# Designing a nanobody against a prokaryotic phospholipase A2

Target, a phospholipase A2 from Planctomycetaceae: MPEIHLSDLPESLTKQMEGPTPPADFVSNGCNYSPDQWGGVDLRPACHWHDYAYQLGSCKRDRARADAALYRNLRRCDLGKFMANIYYRRVRLFGVAAFHWAPGKVPLNPWHYFLLFFNRYLQW

Starting nanobody, numbered sequentially: QVQLVESGGGLVQPRGSLRLSCAASGFDFDDYAMSWYRQAPGKEREMVSTINSHGGSTNYSDSVKGRFTISRDNAKNTVYLHMNSLKPEDTAVYYCNAWSWDNDPWGQGTQVTVSS

Predicted starting complex, target first:
Amino acid sequence: MPEIHLSDLPESLTKQMEGPTPPADFVSNGCNYSPDQWGGVDLRPACHWHDYAYQLGSCKRDRARADAALYRNLRRCDLGKFMANIYYRRVRLFGVAAFHWAPGKVPLNPWHYFLLFFNRYLQW
Amino acid sequence: QVQLVESGGGLVQPRGSLRLSCAASGFDFDDYAMSWYRQAPGKEREMVSTINSHGGSTNYSDSVKGRFTISRDNAKNTVYLHMNSLKPEDTAVYYCNAWSWDNDPWGQGTQVTVSS
Repeated sequence: MPEIHLSDLPESLTKQMEGPTPPADFVSNGCNYSPDQWGGVDLRPACHWHDYAYQLGSCKRDRARADAALYRNLRRCDLGKFMANIYYRRVRLFGVAAFHWAPGKVPLNPWHYFLLFFNRYLQW
Repeated sequence: QVQLVESGGGLVQPRGSLRLSCAASGFDFDDYAMSWYRQAPGKEREMVSTINSHGGSTNYSDSVKGRFTISRDNAKNTVYLHMNSLKPEDTAVYYCNAWSWDNDPWGQGTQVTVSS
């Protein structure tokens, strides 16, 4: 399970990524809920940016922007529309537990608490 | 109309301090992460620091960790960069930027010069 740094990524793709630039020392583990590559297309740059946006976190609109950016960044990595949409839908559905919410901004719904419980109590 | 205005730059001696400010208007500042970037002559623009929309998470490039501090005041629609222990290699034009997918507005920046 390789750790990914900005320096591991092709410069031609990182220059096209939308969103706050991850610092060189930020480490990610690739795409959440989905493979790091599909059909020979390297998706690590898009997922690295998405992971960083999730670490920055904050509120519901920040997550929505990060997830929309994931779709567009996957398209910039040459992933097709269909698969890019699947990646997007997966983070919309399951990403709520991975996002670093600001205090008082955590969504108050059963799905979010189910995912937090699943993450917390099934990890060992 | 989105507008970002950087200020507070100047000429400073090594090991000196400066505080940069970036006043934002034309958008809902509270909804956006804010970043500082810098560009030295003949070099590519580089990320310096980022702060999330509510101030709870900050990140710094390795070259400025421990010397620079980013902060924000959402009541004033302003992001700050407190720069301490300045070095000649910090000489650059400093820009602030809001995370946006429709437009990536850059102001004229503010010049910081650290003389030897």

All structures here, and every gain or loss in affinity, are computed rather than measured.

## Trial 1

Q: What does D31T, in the binder's CDR1, do?

A: Predicted affinity falls, and the starting design remains the current lead. D31 forms a salt bridge with target R61, which neutral threonine cannot replace. That loss may be why no reliable pose emerges.

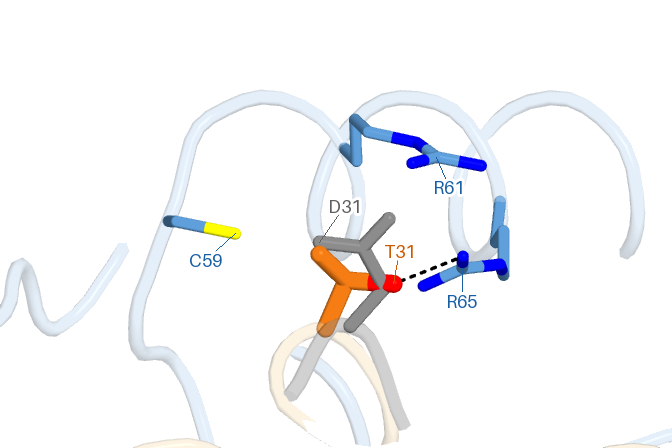
D31T near target R61 and R65, with the old side chain gray, the new one orange and target residues blue. Only one of the repeated predictions is pictured each time, with dashes for its possible hydrogen bonds; the description keeps to bonds found in a majority of the models.

## Trial 2

Q: How does S53M, in CDR2, fare?

A: Predicted affinity is far lower. The small S53 hydroxyl hydrogen-bonds to target S58 and D62. Methionine is bulkier and lacks that group, a plausible reason the model cannot place this variant confidently.

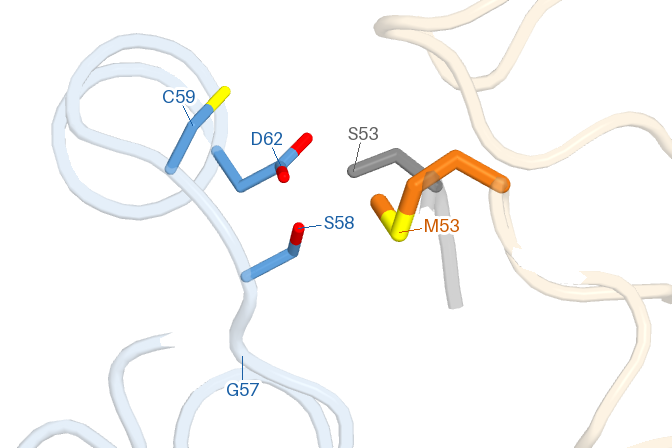
S53M beside target S58 and D62.

## Trial 3

Q: What follows from N59G in CDR2 with W101Y in CDR3?

A: The pair comes out ahead in the prediction and becomes the current lead. Glycine gives up N59's hydrogen bond to target Y52 and most of its contact with P23. Y101 keeps target R65 and R72, trading E18 and A69 for A68, while binder T50 gains target P20. Neither change can be credited alone.

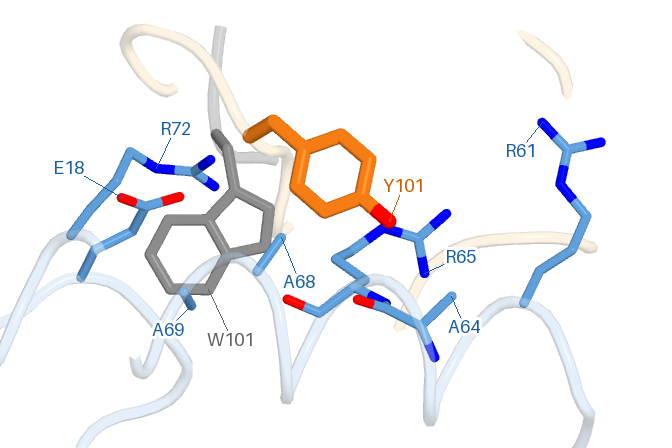
W101Y near target R65, A68 and R72.

## Trial 4

Q: What is the effect of S53K?

A: Predicted affinity falls sharply, with no dependable pose. Lysine's length may disrupt the short hydrogen bonds from serine to target S58 and D62 in this arrangement.

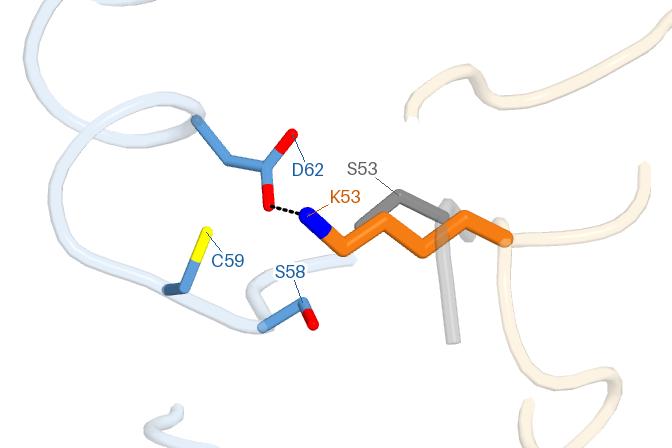
S53K beside target S58 and D62.

## Trial 5

Q: How do D31E and H54I fare together?

A: They come out behind in the prediction. The longer E31 forms salt bridges with both target R61 and R65, but I54 loses histidine's hydrogen bond to target S58 and rests against target A102. That loss may outweigh the added charge pair.

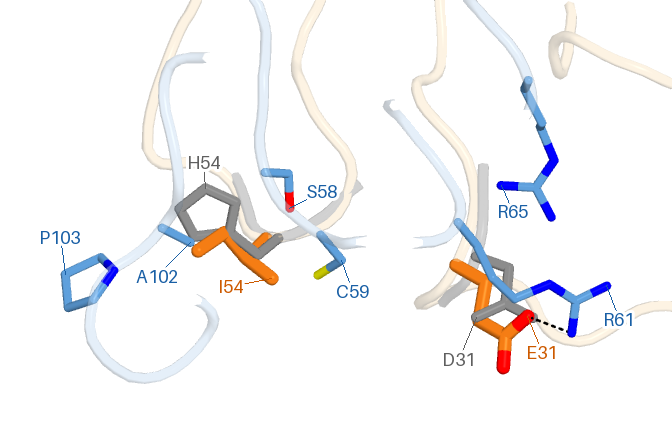
D31E and H54I with target S58, R61, R65 and A102.

## Trial 6

Q: What happens when S53K joins the CDR3 changes Y101W and D104N?

A: Predicted affinity rises, and all three enter the current lead. The pose shifts, and W101's broad ring lies against target G19, P20, D62, R65, A66 and A69. K53 hydrogen-bonds to target S58, while position 104 still has no steady contact. Binder D31 and Y32 lose their hold on target R61 and R65, but binder T50, S57 and Y60 gain target P23, Q55 and D25, respectively. Lysine's acceptability evidently depends on its companions, perhaps through the new pose.

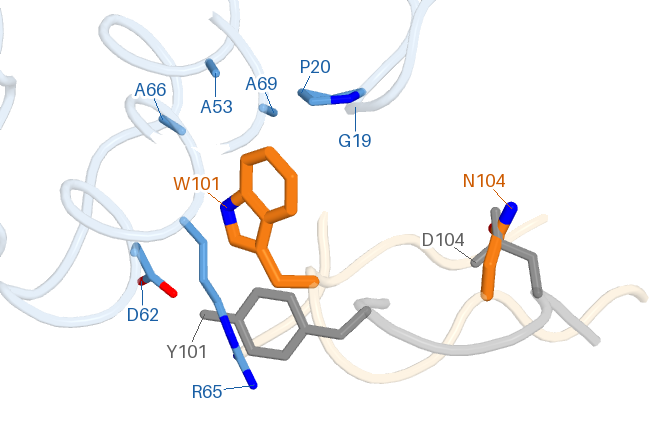
Y101W and D104N, with the old binder overlaid on the new pose, and target G19, P20, R65 and A66.

## Trial 7

Q: What does W101D do?

A: Predicted affinity is much lower, and no convincing pose remains. Aspartate could in principle pair with target R65, but it probably cannot replace a large ring spanning target P20, A66 and A69.

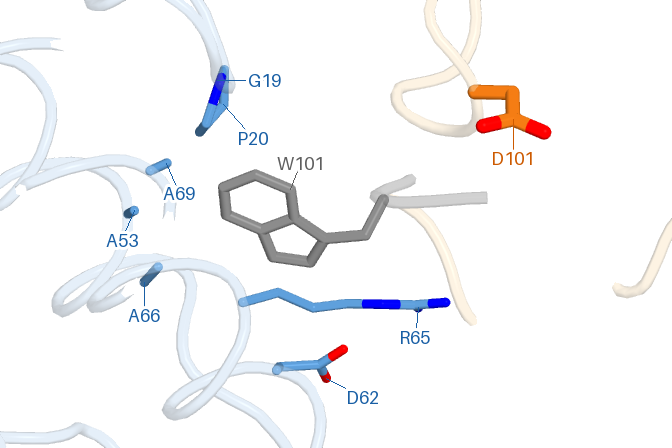
W101D, overlaid on the earlier pose, near target P20, R65 and A69.

## Trial 8

Q: How does the combination K53Q, G59R and D102S fare?

A: It comes out far behind in the prediction. R59 gains a salt bridge with target D25, but Q53 loses the hydrogen bond to target S58, and S102 loses the salt bridge to target R65. The pose also shifts, pulling binder M47 and T50 off target T21 and P23. The new charge pair apparently cannot compensate.

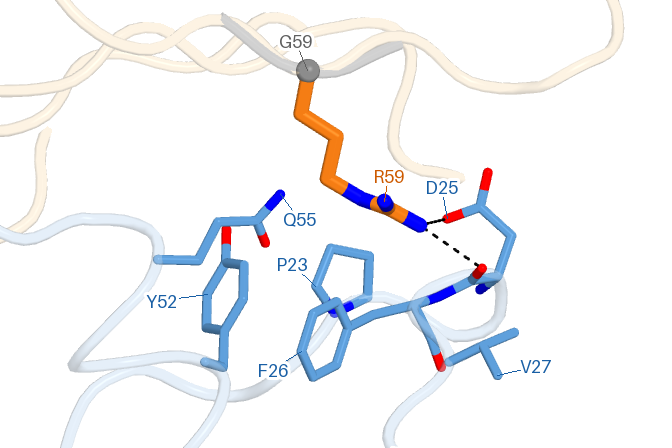
G59R, with the old binder overlaid on the new pose, near target D25 and F26.

## Trial 9

Q: What comes of T50Y, in CDR2, with W101Y?

A: Predicted affinity drops steeply, and the model finds no trustworthy pose. T50 sits against target P23, where tyrosine may be too large, and Y101 offers less surface than tryptophan. An earlier lead carried Y101, which casts some suspicion on Y50, though in a different pose.

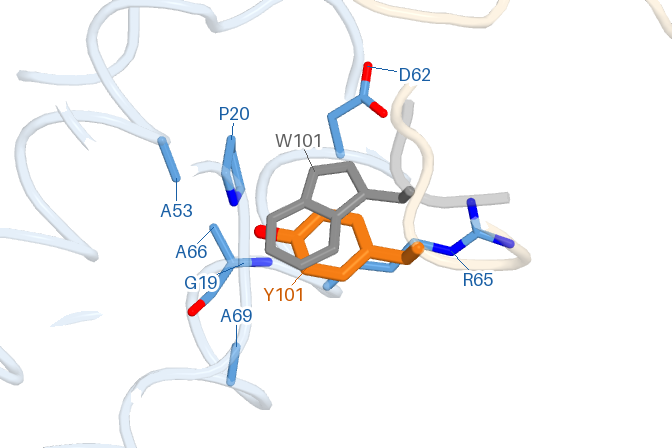
W101Y near target G19, P20 and R65.

## Trial 10

Q: What does G59K do by itself?

A: Predicted affinity is far lower, with no reliable pose. G59 only grazes target P23 and D25. Lysine would complement D25's charge, so the result suggests that room or backbone flexibility matters more here.

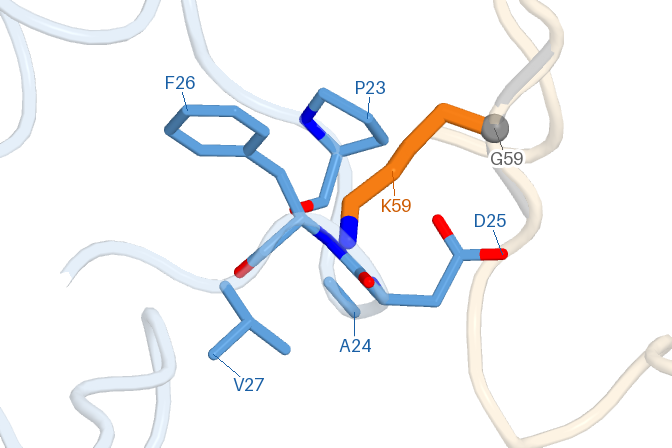
G59K, overlaid on the earlier pose, near target P23 and D25.

## Trial 11

Q: How do A33S, in CDR1, and G59L fare?

A: Predicted affinity falls a long way. Position 33 only brushes target L56 either way. L59 packs against target P23, but the pose shifts and binder M47, T50 and Y60 lose contacts along the target's T21–D25 stretch. Leucine may be wedging the surfaces apart.

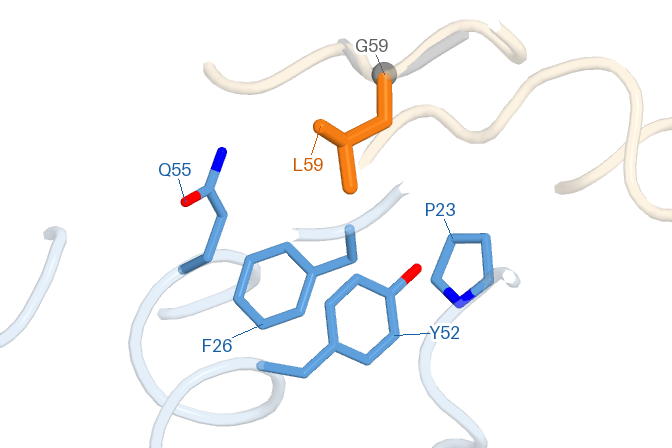
G59L, with the old binder overlaid on the new pose, near target P23 and Y52.

## Trial 12

Q: What follows from K53S, H54R and G59N?

A: The trio comes out far behind in the prediction. S53 touches target S58 without lysine's hydrogen bond, R54 reaches target H100 and P103, and N59 hydrogen-bonds to target D25 and Q55. The pose shifts, and binder M47 and T50 again lose target T21 and P23. Two starting residues return, but they may no longer suit their surroundings.

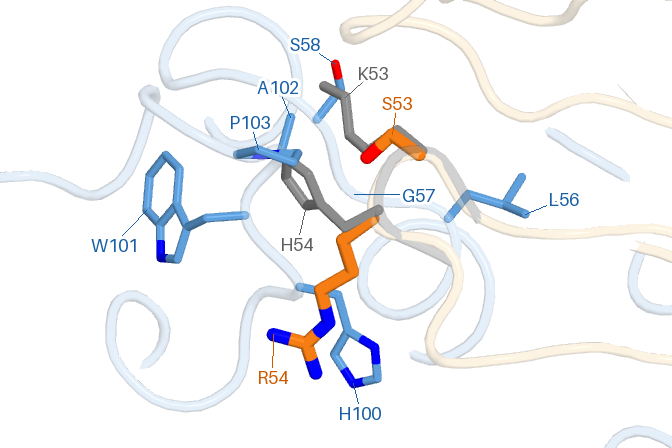
K53S and H54R, with the old binder overlaid on the new pose, near target S58, H100 and P103.

## Trial 13

Q: What do S57H and G59E, both in CDR2, do?

A: Predicted affinity is much lower. H57 keeps serine's hydrogen bond to target Q55 and adds packing, while E59 meets target P23. Binder M47, T50 and Y60 lose the same contacts as in the G59L variant, which points toward position 59 without isolating it.

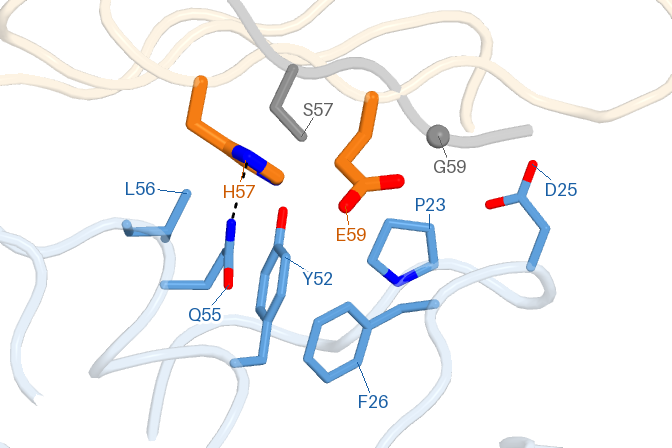
G59E and S57H near target P23, D25 and Q55.

## Trial 14

Q: How does T50A with W99L, in CDR3, fare?

A: Predicted affinity falls heavily, and no pose is dependable. T50 covers target P23, and W99 covers target G19 and P20. Shrinking both probably strips too much nonpolar contact from this proline-rich loop.

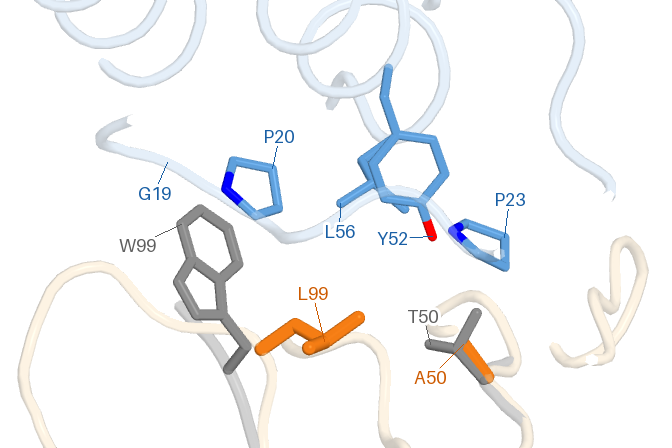
W99L and T50A, overlaid on the earlier pose, near target G19, P20 and P23.

## Trial 15

Q: What is the effect of T50S with D102L?

A: The pair comes out far behind in the prediction. Lacking threonine's methyl group, S50 loses target P23 and instead hydrogen-bonds to target Y52. L102 forfeits the salt bridge to target R65 and gains nothing steady. Either loss could be responsible.

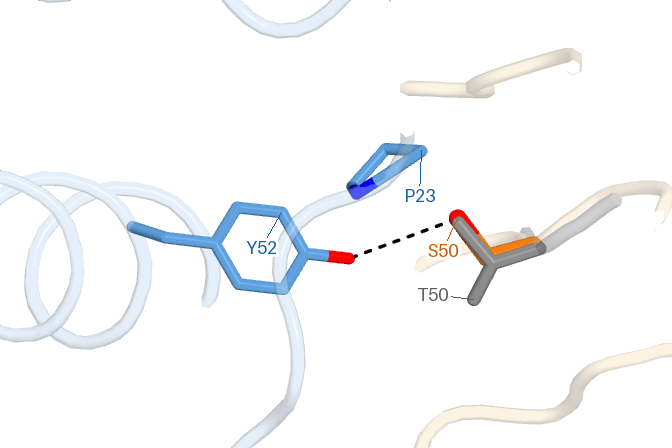
T50S near target P23 and Y52.

## Trial 16

Q: What does T50L do alone?

A: Predicted affinity is far lower, and the variant cannot be placed confidently. Leucine's nonpolar character should suit target P23, so its greater size or different branching is the likelier problem.

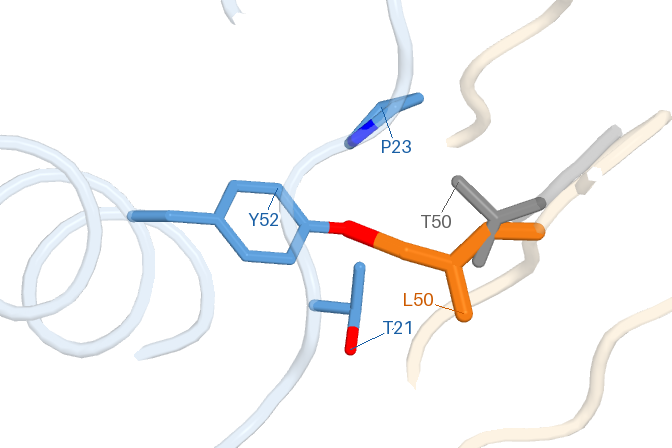
T50L near target T21, P23 and Y52.

## Trial 17

Q: How does S57L fare?

A: Predicted affinity rises, making this the current lead. Leucine exchanges serine's hydrogen bond to target Q55 for packing against the same residue. Covering glutamine's methylene groups may be worth more than a polar bond that water can also supply.

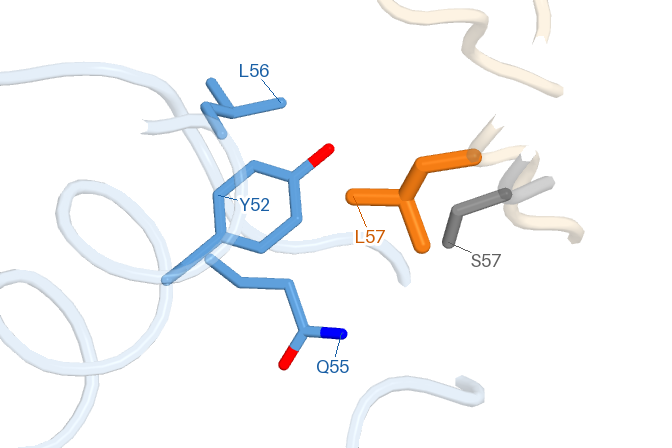
S57L near target Y52, Q55 and L56.

## What this target wants from a binder

The best design overall carries S53K, S57L, N59G and D104N, with W101 restored. It comes out far ahead of the start in the prediction, with a confidently modelled interface.

Final nanobody: QVQLVESGGGLVQPRGSLRLSCAASGFDFDDYAMSWYRQAPGKEREMVSTINKHGGLTGYSDSVKGRFTISRDNAKNTVYLHMNSLKPEDTAVYYCNAWSWDNNPWGQGTQVTVSS

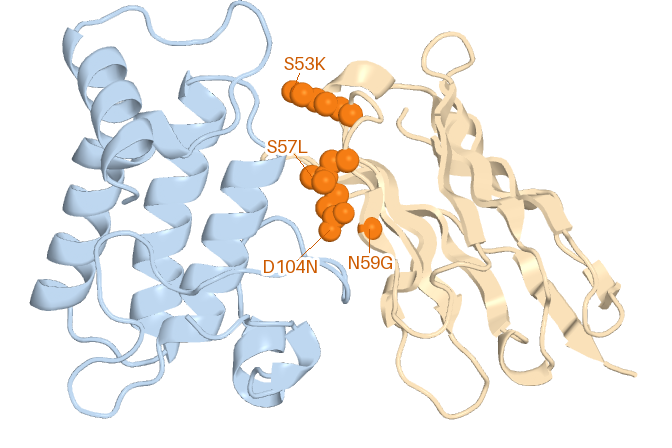
The final complex, with the target pale blue, the binder pale orange and side chains that differ from the start as orange spheres.

The predictions favor close coverage of the target's G19–P23 loop by binder M47, a compact threonine at 50 and tryptophan at 99. A second tryptophan, at 101, spans that loop and the helix around target R65. Leucine at binder 57 suits target Q55, and a hydrogen-bond donor at 53 suits target S58, with lysine acceptable only in the later background.

Polar contacts complete the modelled interface. Binder E44, K65 and D102 pair with target K15, D25 and R65, respectively, and the backbone of binder Y60 bonds to target D25. Of these, only D102 is varied, and never alone.

In the final pose, the predictions favor glycine at binder 59: every variant with a side chain there falls far behind, though only lysine is tested alone. They also argue against resizing T50, shrinking the tryptophans, or adding contacts at the cost of the hold on target T21 and P23.